# Designing a minibinder against 2-dehydro-3-deoxygluconokinase

Target, from an unclassified Arthrobacter (possibly one domain of the enzyme): MLHVSGITPALSPQAASTLHYAVAAAKAAGVPASFDLNYRSKLWDAEAAGSAYREIIPHVDIVFAGLEEAELAVGTVSDAEEAARRIAAMGPGQVIIKLGADGALAFIDGQLFRQEAMEIDVLDTVGAGDAFVAGYLAEFVEGLGAGERLQTAVRTGAFVCLVPGDWEGLPRRDELRLLGNPEPVSR

Starting binder, 64 residues: SLRVLKALMSISNASGFFPSDDPDLRGNWELLAFLVDKDEDTVTAAFVNMDTREIKVKREPLLR

The binder's first strand pairs with the target strand from Met1 to Ser5. Its first helix lies across a largely nonpolar target surface around Ala134, Leu137 and Ala138, flanked by Asp130 and Glu142. All structures and outcomes here come from comparing computed models, and none is measured.

Edits always refer to binder residues. Each variant is built on and compared with the working design, the best so far.

## The helix and the paired strand

What is the verdict on Ser12Arg/Leu31Tyr?

Result: Neutral, as predicted. On the helix, Arg12 reaches beyond target Asp130 to Gly127, Ala131 and Val160, while strand residue Tyr31 hydrogen-bonds to target His3. Binder Ser15 loses its hydrogen bond to target Asp130, possibly offsetting these additions.

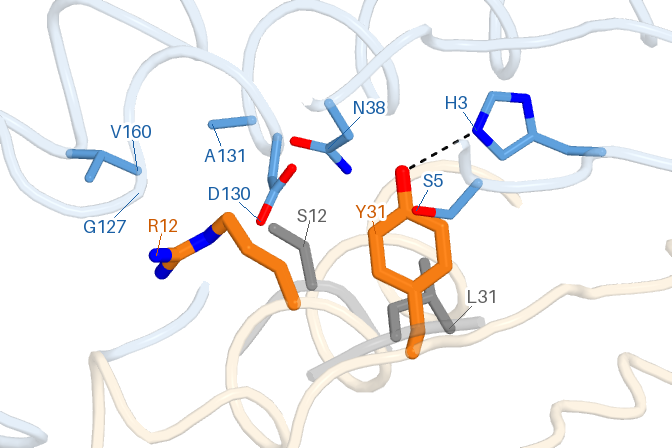
Ser12Arg/Leu31Tyr, with old side chains gray, new ones orange, and target residues, including His3 and Asp130, blue. Throughout, dashed lines are the polar contacts of just the one model drawn; the discussion ignores those that don't recur across predictions.

Is Met9Leu/Phe34Tyr a gain-of-affinity pair?

Result: No, predicted affinity is about unchanged. Helix residue Leu9 keeps methionine's contacts and adds target Trp167 and Pro171. On the strand, Tyr34 meets target His3 and Leu137 as phenylalanine does, suggesting that either ring fits.

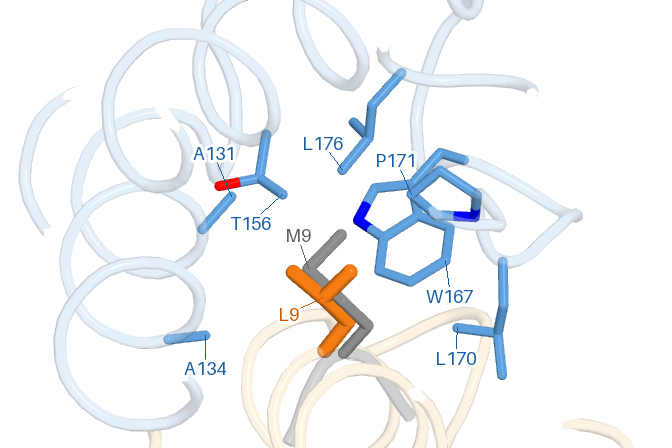
Met9Leu beside target Ala131, Thr156, Trp167 and Pro171.

Does Glu30Ile/Arg53Lys impair binding?

Result: Yes, predicted binding is impaired. Ile30 still touches target Ile7 but cannot form glutamate's salt bridge with target Arg40. In the third strand, Lys53 loses arginine's hydrogen bond to the backbone of target Leu11. Either loss could matter.

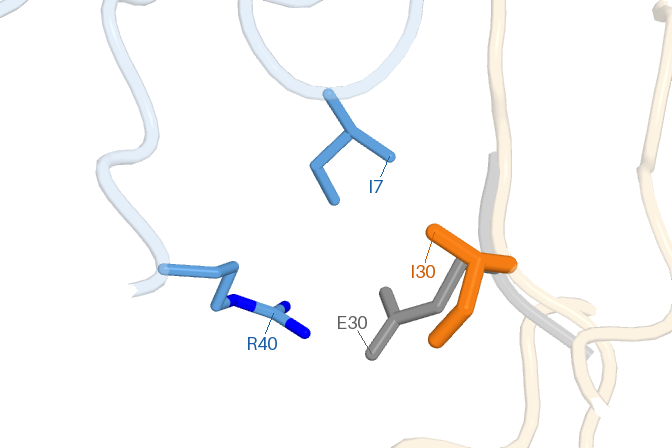
Glu30Ile beside target Ile7 and Arg40.

Is Val4Asp/Glu60Phe an upgrade over the working design?

Result: No, it is a predicted sideways move. Helix position 4 lets go of target Ala138, Val141 and Glu142, and the binder shifts. Third-strand position 60 makes no lasting contact either way. The contacts do not explain why the loss is tolerated.

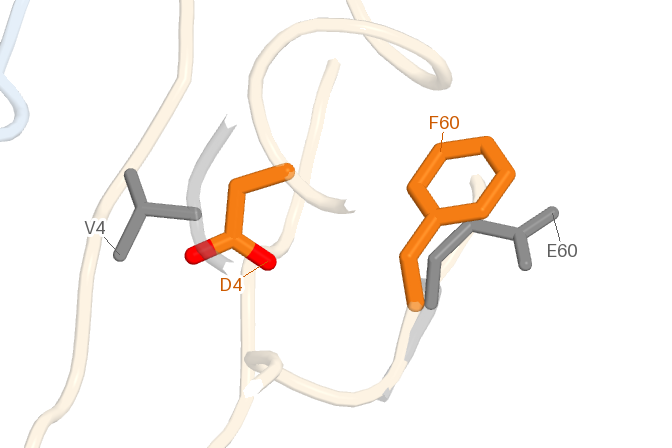
Val4Asp/Glu60Phe, with the old binder overlaid on the new pose.

Does Ser12Leu/Asn13Leu represent an improvement in binding?

Result: Yes, a predicted improvement, and both edits are carried forward. At the helix's end, Leu12 touches target Asp130 as serine does, while Leu13 finds no steady partner. Binder Leu31 also reaches target Asp130. Added nonpolar bulk may help, but the contacts offer no clear explanation.

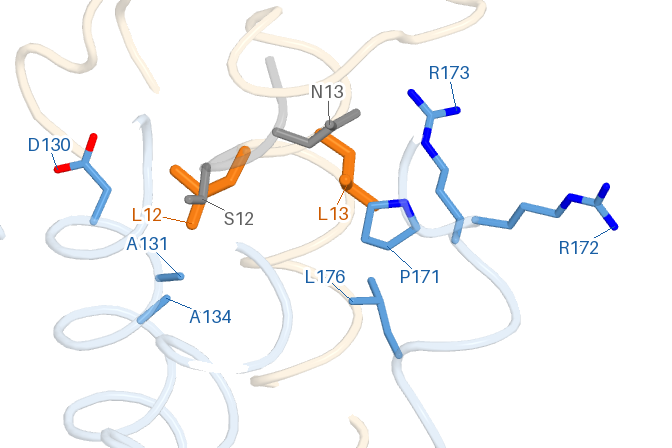
Ser12Leu/Asn13Leu near target Asp130, Ala131 and Ala134.

What is the verdict on Phe34Ser/Met50Tyr?

Result: Strongly detrimental in the prediction, and the binder can no longer be placed reliably. Serine removes the ring lying against target His3 and Leu137, while tyrosine replaces a flexible loop methionine beside target Leu43. Lost packing or crowding could be responsible.

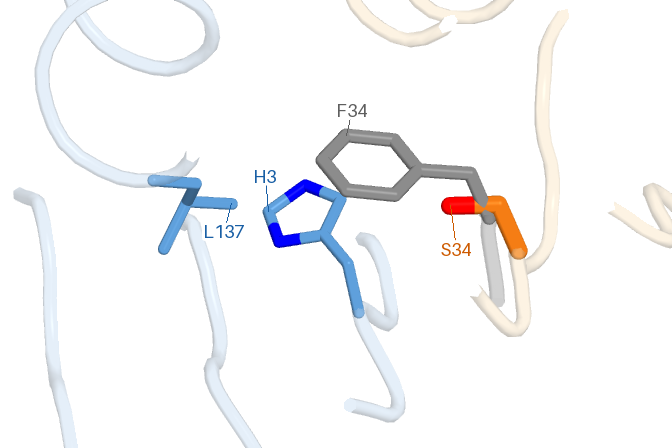
Phe34Ser with target His3 and Leu137.

## The helix's first turns and the loops

Does Leu5Ala/Leu13Glu gain affinity?

Result: No, it reduces predicted affinity. Ala5 only grazes target Ala138, where leucine sits snugly, and Glu13 adds a charge with no steady partner. The shortened helix side chain may leave the nonpolar surface poorly covered.

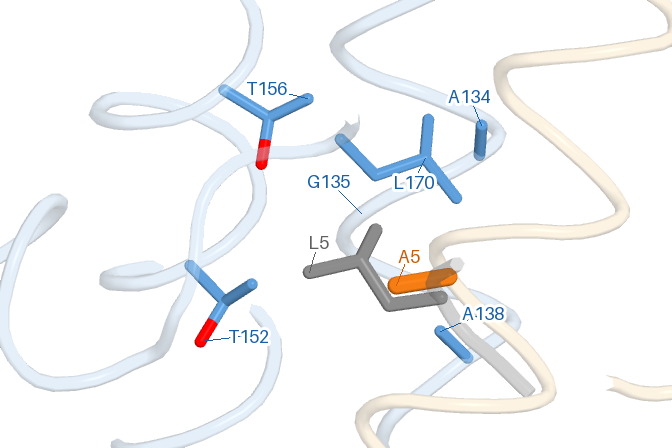
Leu5Ala near target Ala134, Ala138 and Thr156.

Does Val4Asp/Pro19Gly impair binding?

Result: Yes, modelled binding is impaired. Asp4 gives up target Ala138 and Val141 and sits near the like-charged Glu142, while Gly19 may loosen its loop. Repulsion is plausible, but Val4Asp is tolerated in the earlier variant, so the background or the glycine may matter.

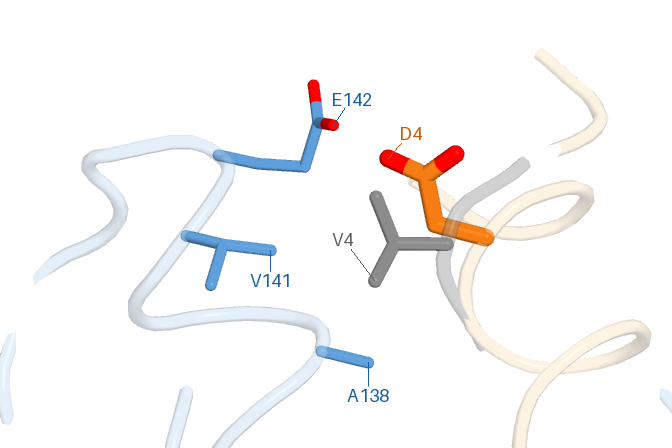
Val4Asp beside target Ala138, Val141 and Glu142.

Is Leu2Gly/Val4Ile an upgrade for binding?

Result: No, the models show a sideways move. Ile4 keeps valine's contacts with target Ala138, Val141 and Glu142, as suits a similar nonpolar side chain. Gly2 loses leucine's contact with target Arg177, which seems dispensable.

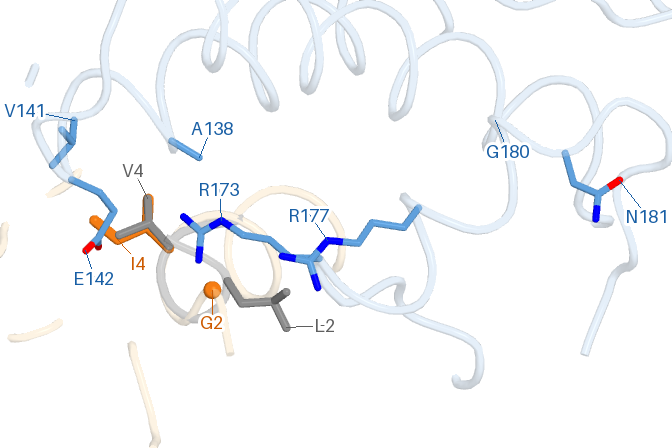
Leu2Gly/Val4Ile near target Ala138, Val141, Glu142 and Arg177.

Does Ser1Leu/Ser10Lys/Leu31Ile improve binding?

Result: No, it is a predicted regression. Terminal Leu1 adds target Leu144, and helix residue Lys10 reaches target Leu170, but Ile31 loses the strand's contact with target Asp130. The contacts do not single out a cause.

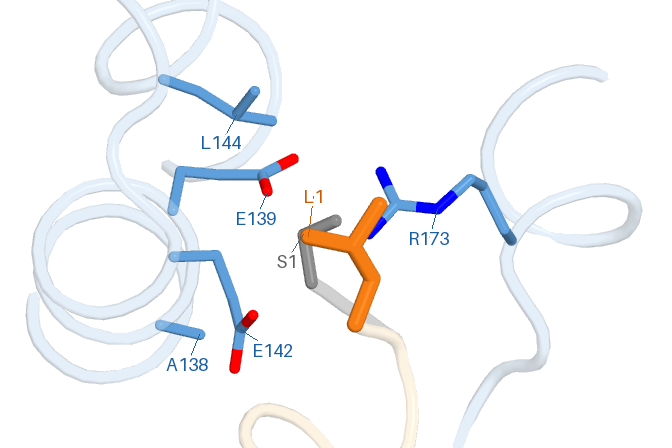
Ser1Leu near target Glu142 and Leu144.

What is the verdict on Leu5Tyr/Glu30Asp/Val48Ile?

Result: Detrimental, as modelled. Tyr5 trades target Ala138 for Thr156, while strand residues Asp30 and Ile48 keep their partners. The binder shifts, and its Leu32 loses a backbone hydrogen bond to target Thr8. The bulky ring may be hard to accommodate.

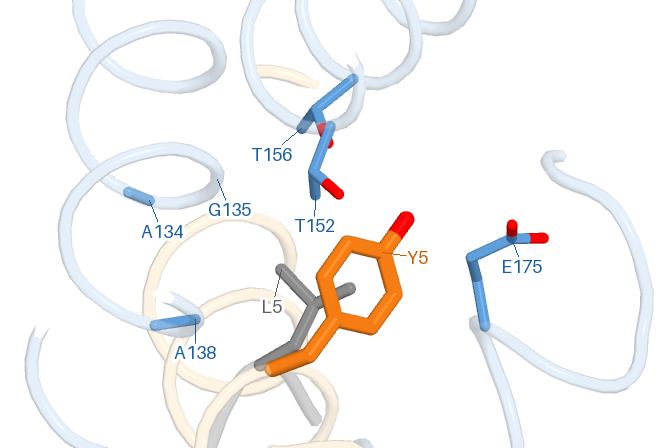
Leu5Tyr near target Ala138, Thr152 and Thr156.

Is Ala7Lys/Phe17Pro/Glu40Ala a gain-of-affinity combination?

Result: Yes, predicted affinity improves, and all three edits join the working design. Loop position 17 moves from target Asp130 to Val126, while positions 7 and 40 still lack steady contacts. The binder resettles, bringing Leu8, Met9 and Leu12 against target Leu137, Trp167 and Val133, respectively. Proline may shape the loop favorably, though its effect is not isolated.

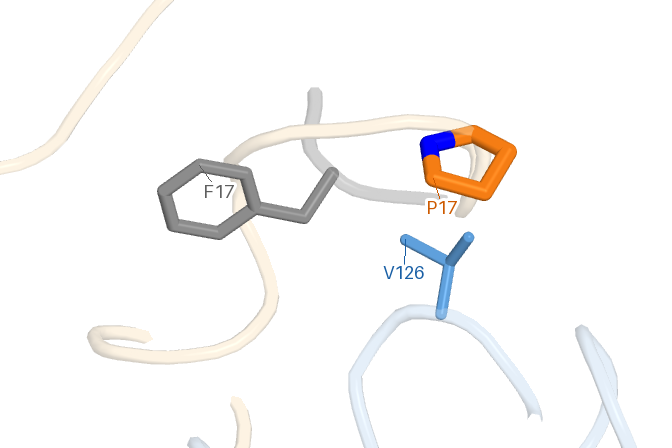
Phe17Pro near target Val126, with the old binder overlaid on the new pose.

Does Ser1Asn/Leu5Phe/Phe34Thr impair binding?

Result: Yes, predicted binding is severely impaired. Asn1 gains a hydrogen bond with target Glu142, and Phe5 reaches target Thr156, Pro171 and Leu176, but binder Leu8 leaves target Ala134. Thr34 preserves strand pairing. Both variants lacking a ring at 34 fare very poorly, hinting that backbone pairing alone is insufficient.

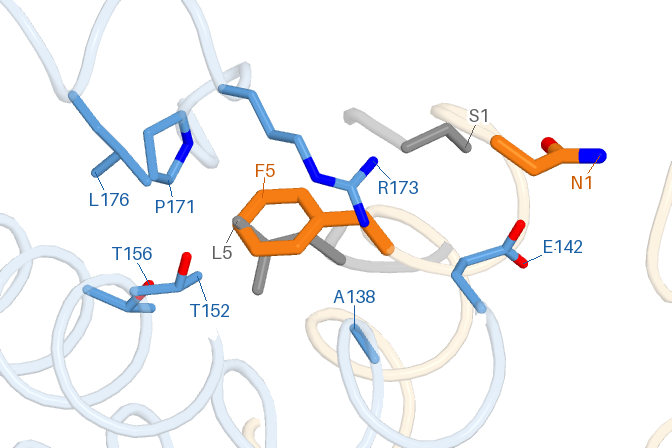
Ser1Asn/Leu5Phe near target Glu142, Thr156, Pro171 and Leu176.

Is Leu5Pro/Lys6Arg/Val36Leu an upgrade over the working design?

Result: No, it is a predicted downgrade. Pro5 still touches target Ala138 but may distort the helix. Arg6 loses lysine's contact with target Pro171. Leu36 keeps its backbone pairing but no longer nestles against target Met1 and Val141, and the pose changes.

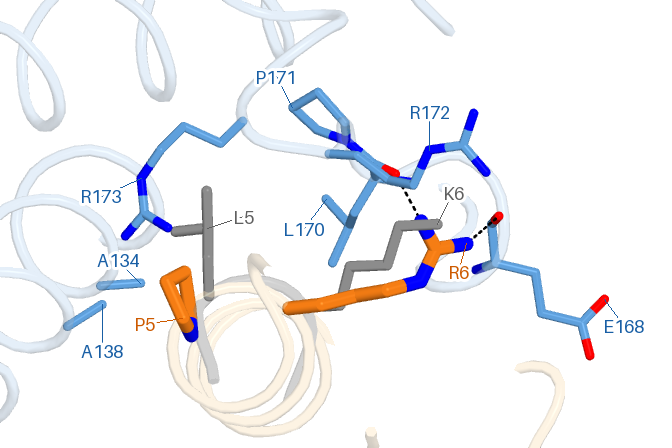
Leu5Pro/Lys6Arg near target Ala138, Pro171 and Arg172.

Does Val4Leu/Ala14Pro represent an improvement in binding?

Result: Yes, a computed improvement, and both edits are kept. Where valine now reaches only target Ala138, the longer leucine also spans Val141 and Glu142. Pro14 has no steady contact but may stiffen the loop. In the shifted pose, binder Pro17 meets target Phe159 and Trp167.

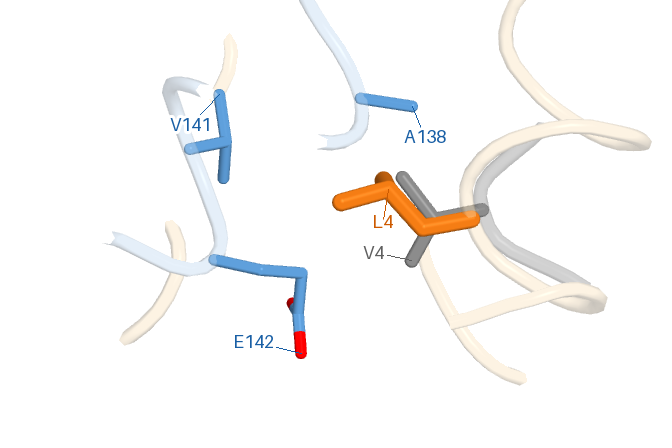
Val4Leu beside target Ala138, Val141 and Glu142.

## Around target Asp130

What is the verdict on Leu12Lys/Leu13Gln/Ser15Asp?

Result: Strongly detrimental to predicted binding. Leu12 covers target Val133 and Ala134, and Leu13 covers target Gly127, Asp130 and Ala131. Their polar replacements lose these contacts, Asp15 finds no partner, and the following loop leaves target Phe159. Lost nonpolar burial is a likely cause.

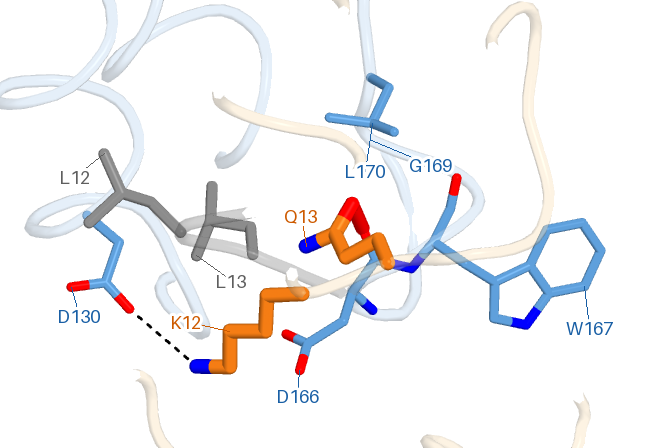
Leu12Lys/Leu13Gln near target Asp130, Trp167 and Leu170, with the old binder overlaid on the new pose.

Does Leu12Tyr/Leu32Ala/Lys38Ile gain affinity?

Result: No, predicted affinity falls. Ala32 keeps its backbone hydrogen bonds but loses leucine's contacts with target Ile7, Thr8 and Leu11. Loop residue Ile38 cannot make lysine's hydrogen bond to target Val141. Tyr12 adds one to target His3, apparently too little to compensate.

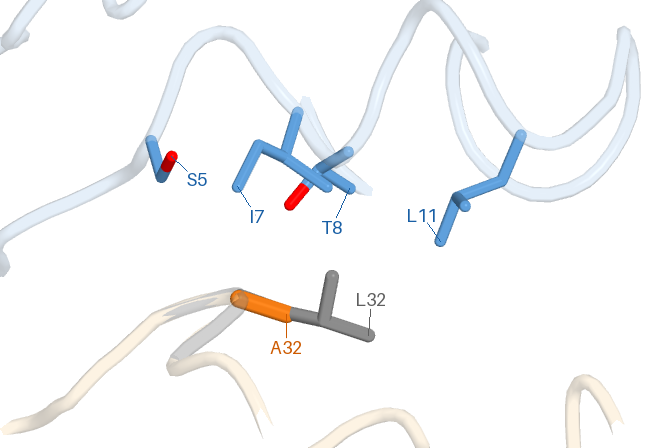
Leu32Ala beside target Ser5, Ile7, Thr8 and Leu11.

Does Glu30Lys/Leu31Val/Ala33Leu impair binding?

Result: No, it improves predicted binding, and all three edits are kept. Glu30 pairs with target Arg40 while sitting near the like-charged Asp130. Lys30 reverses this, bridging to target Asp130 while close to Arg40. Val31 only brushes the target, and Leu33, like alanine, touches target Val4. The new salt bridge may suit the site better, but the neighboring edits could also contribute.

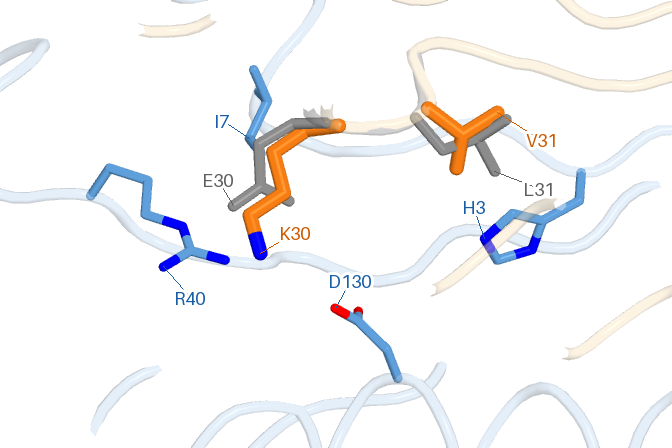
Glu30Lys/Leu31Val near target His3, Ile7, Arg40 and Asp130.

## The whole interface

This last variant is the overall best, with a confidently modelled interface and far better predicted binding than the start. It carries Val4Leu/Ala7Lys/Ser12Leu/Asn13Leu/Ala14Pro/Phe17Pro/Glu30Lys/Leu31Val/Ala33Leu/Glu40Ala.

Final binder: SLRLLKKLMSILLPSGPFPSDDPDLRGNWKVLLFLVDKDADTVTAAFVNMDTREIKVKREPLLR

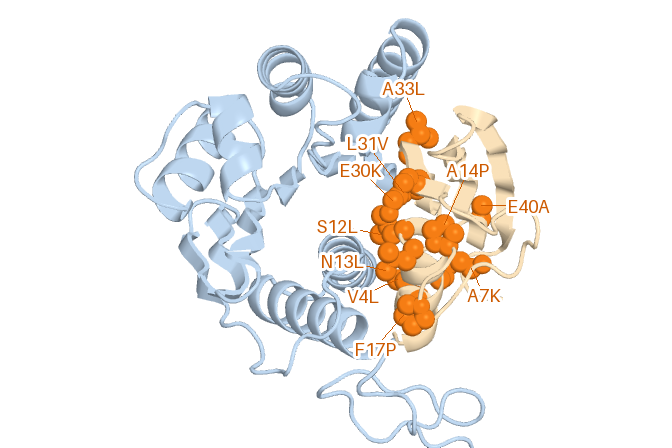
The final complex, with the target pale blue, the binder pale orange, and side chains changed from the start as orange spheres.

What does this target want from a binder?

Because edits come in groups, preferences at single positions are inferences. The predictions favor an aliphatic face, with leucines at binder positions 4, 5, 8, 12 and 13 and methionine or leucine at 9, along the target helix from Asp130 to Glu142. They also favor prolines at 14 and 17 in the following loop.

On the binder strand, they favor backbone pairing through 32, 34 and 36, supported by leucine at 32 and an aromatic ring at 34. Position 30 appears to suit a long charged side chain, with lysine in the best design.

The predictions argue against removing the ring at 34, trimming 32, replacing the leucines at 12 and 13 with polar residues, or putting alanine, proline or an aromatic residue at 5.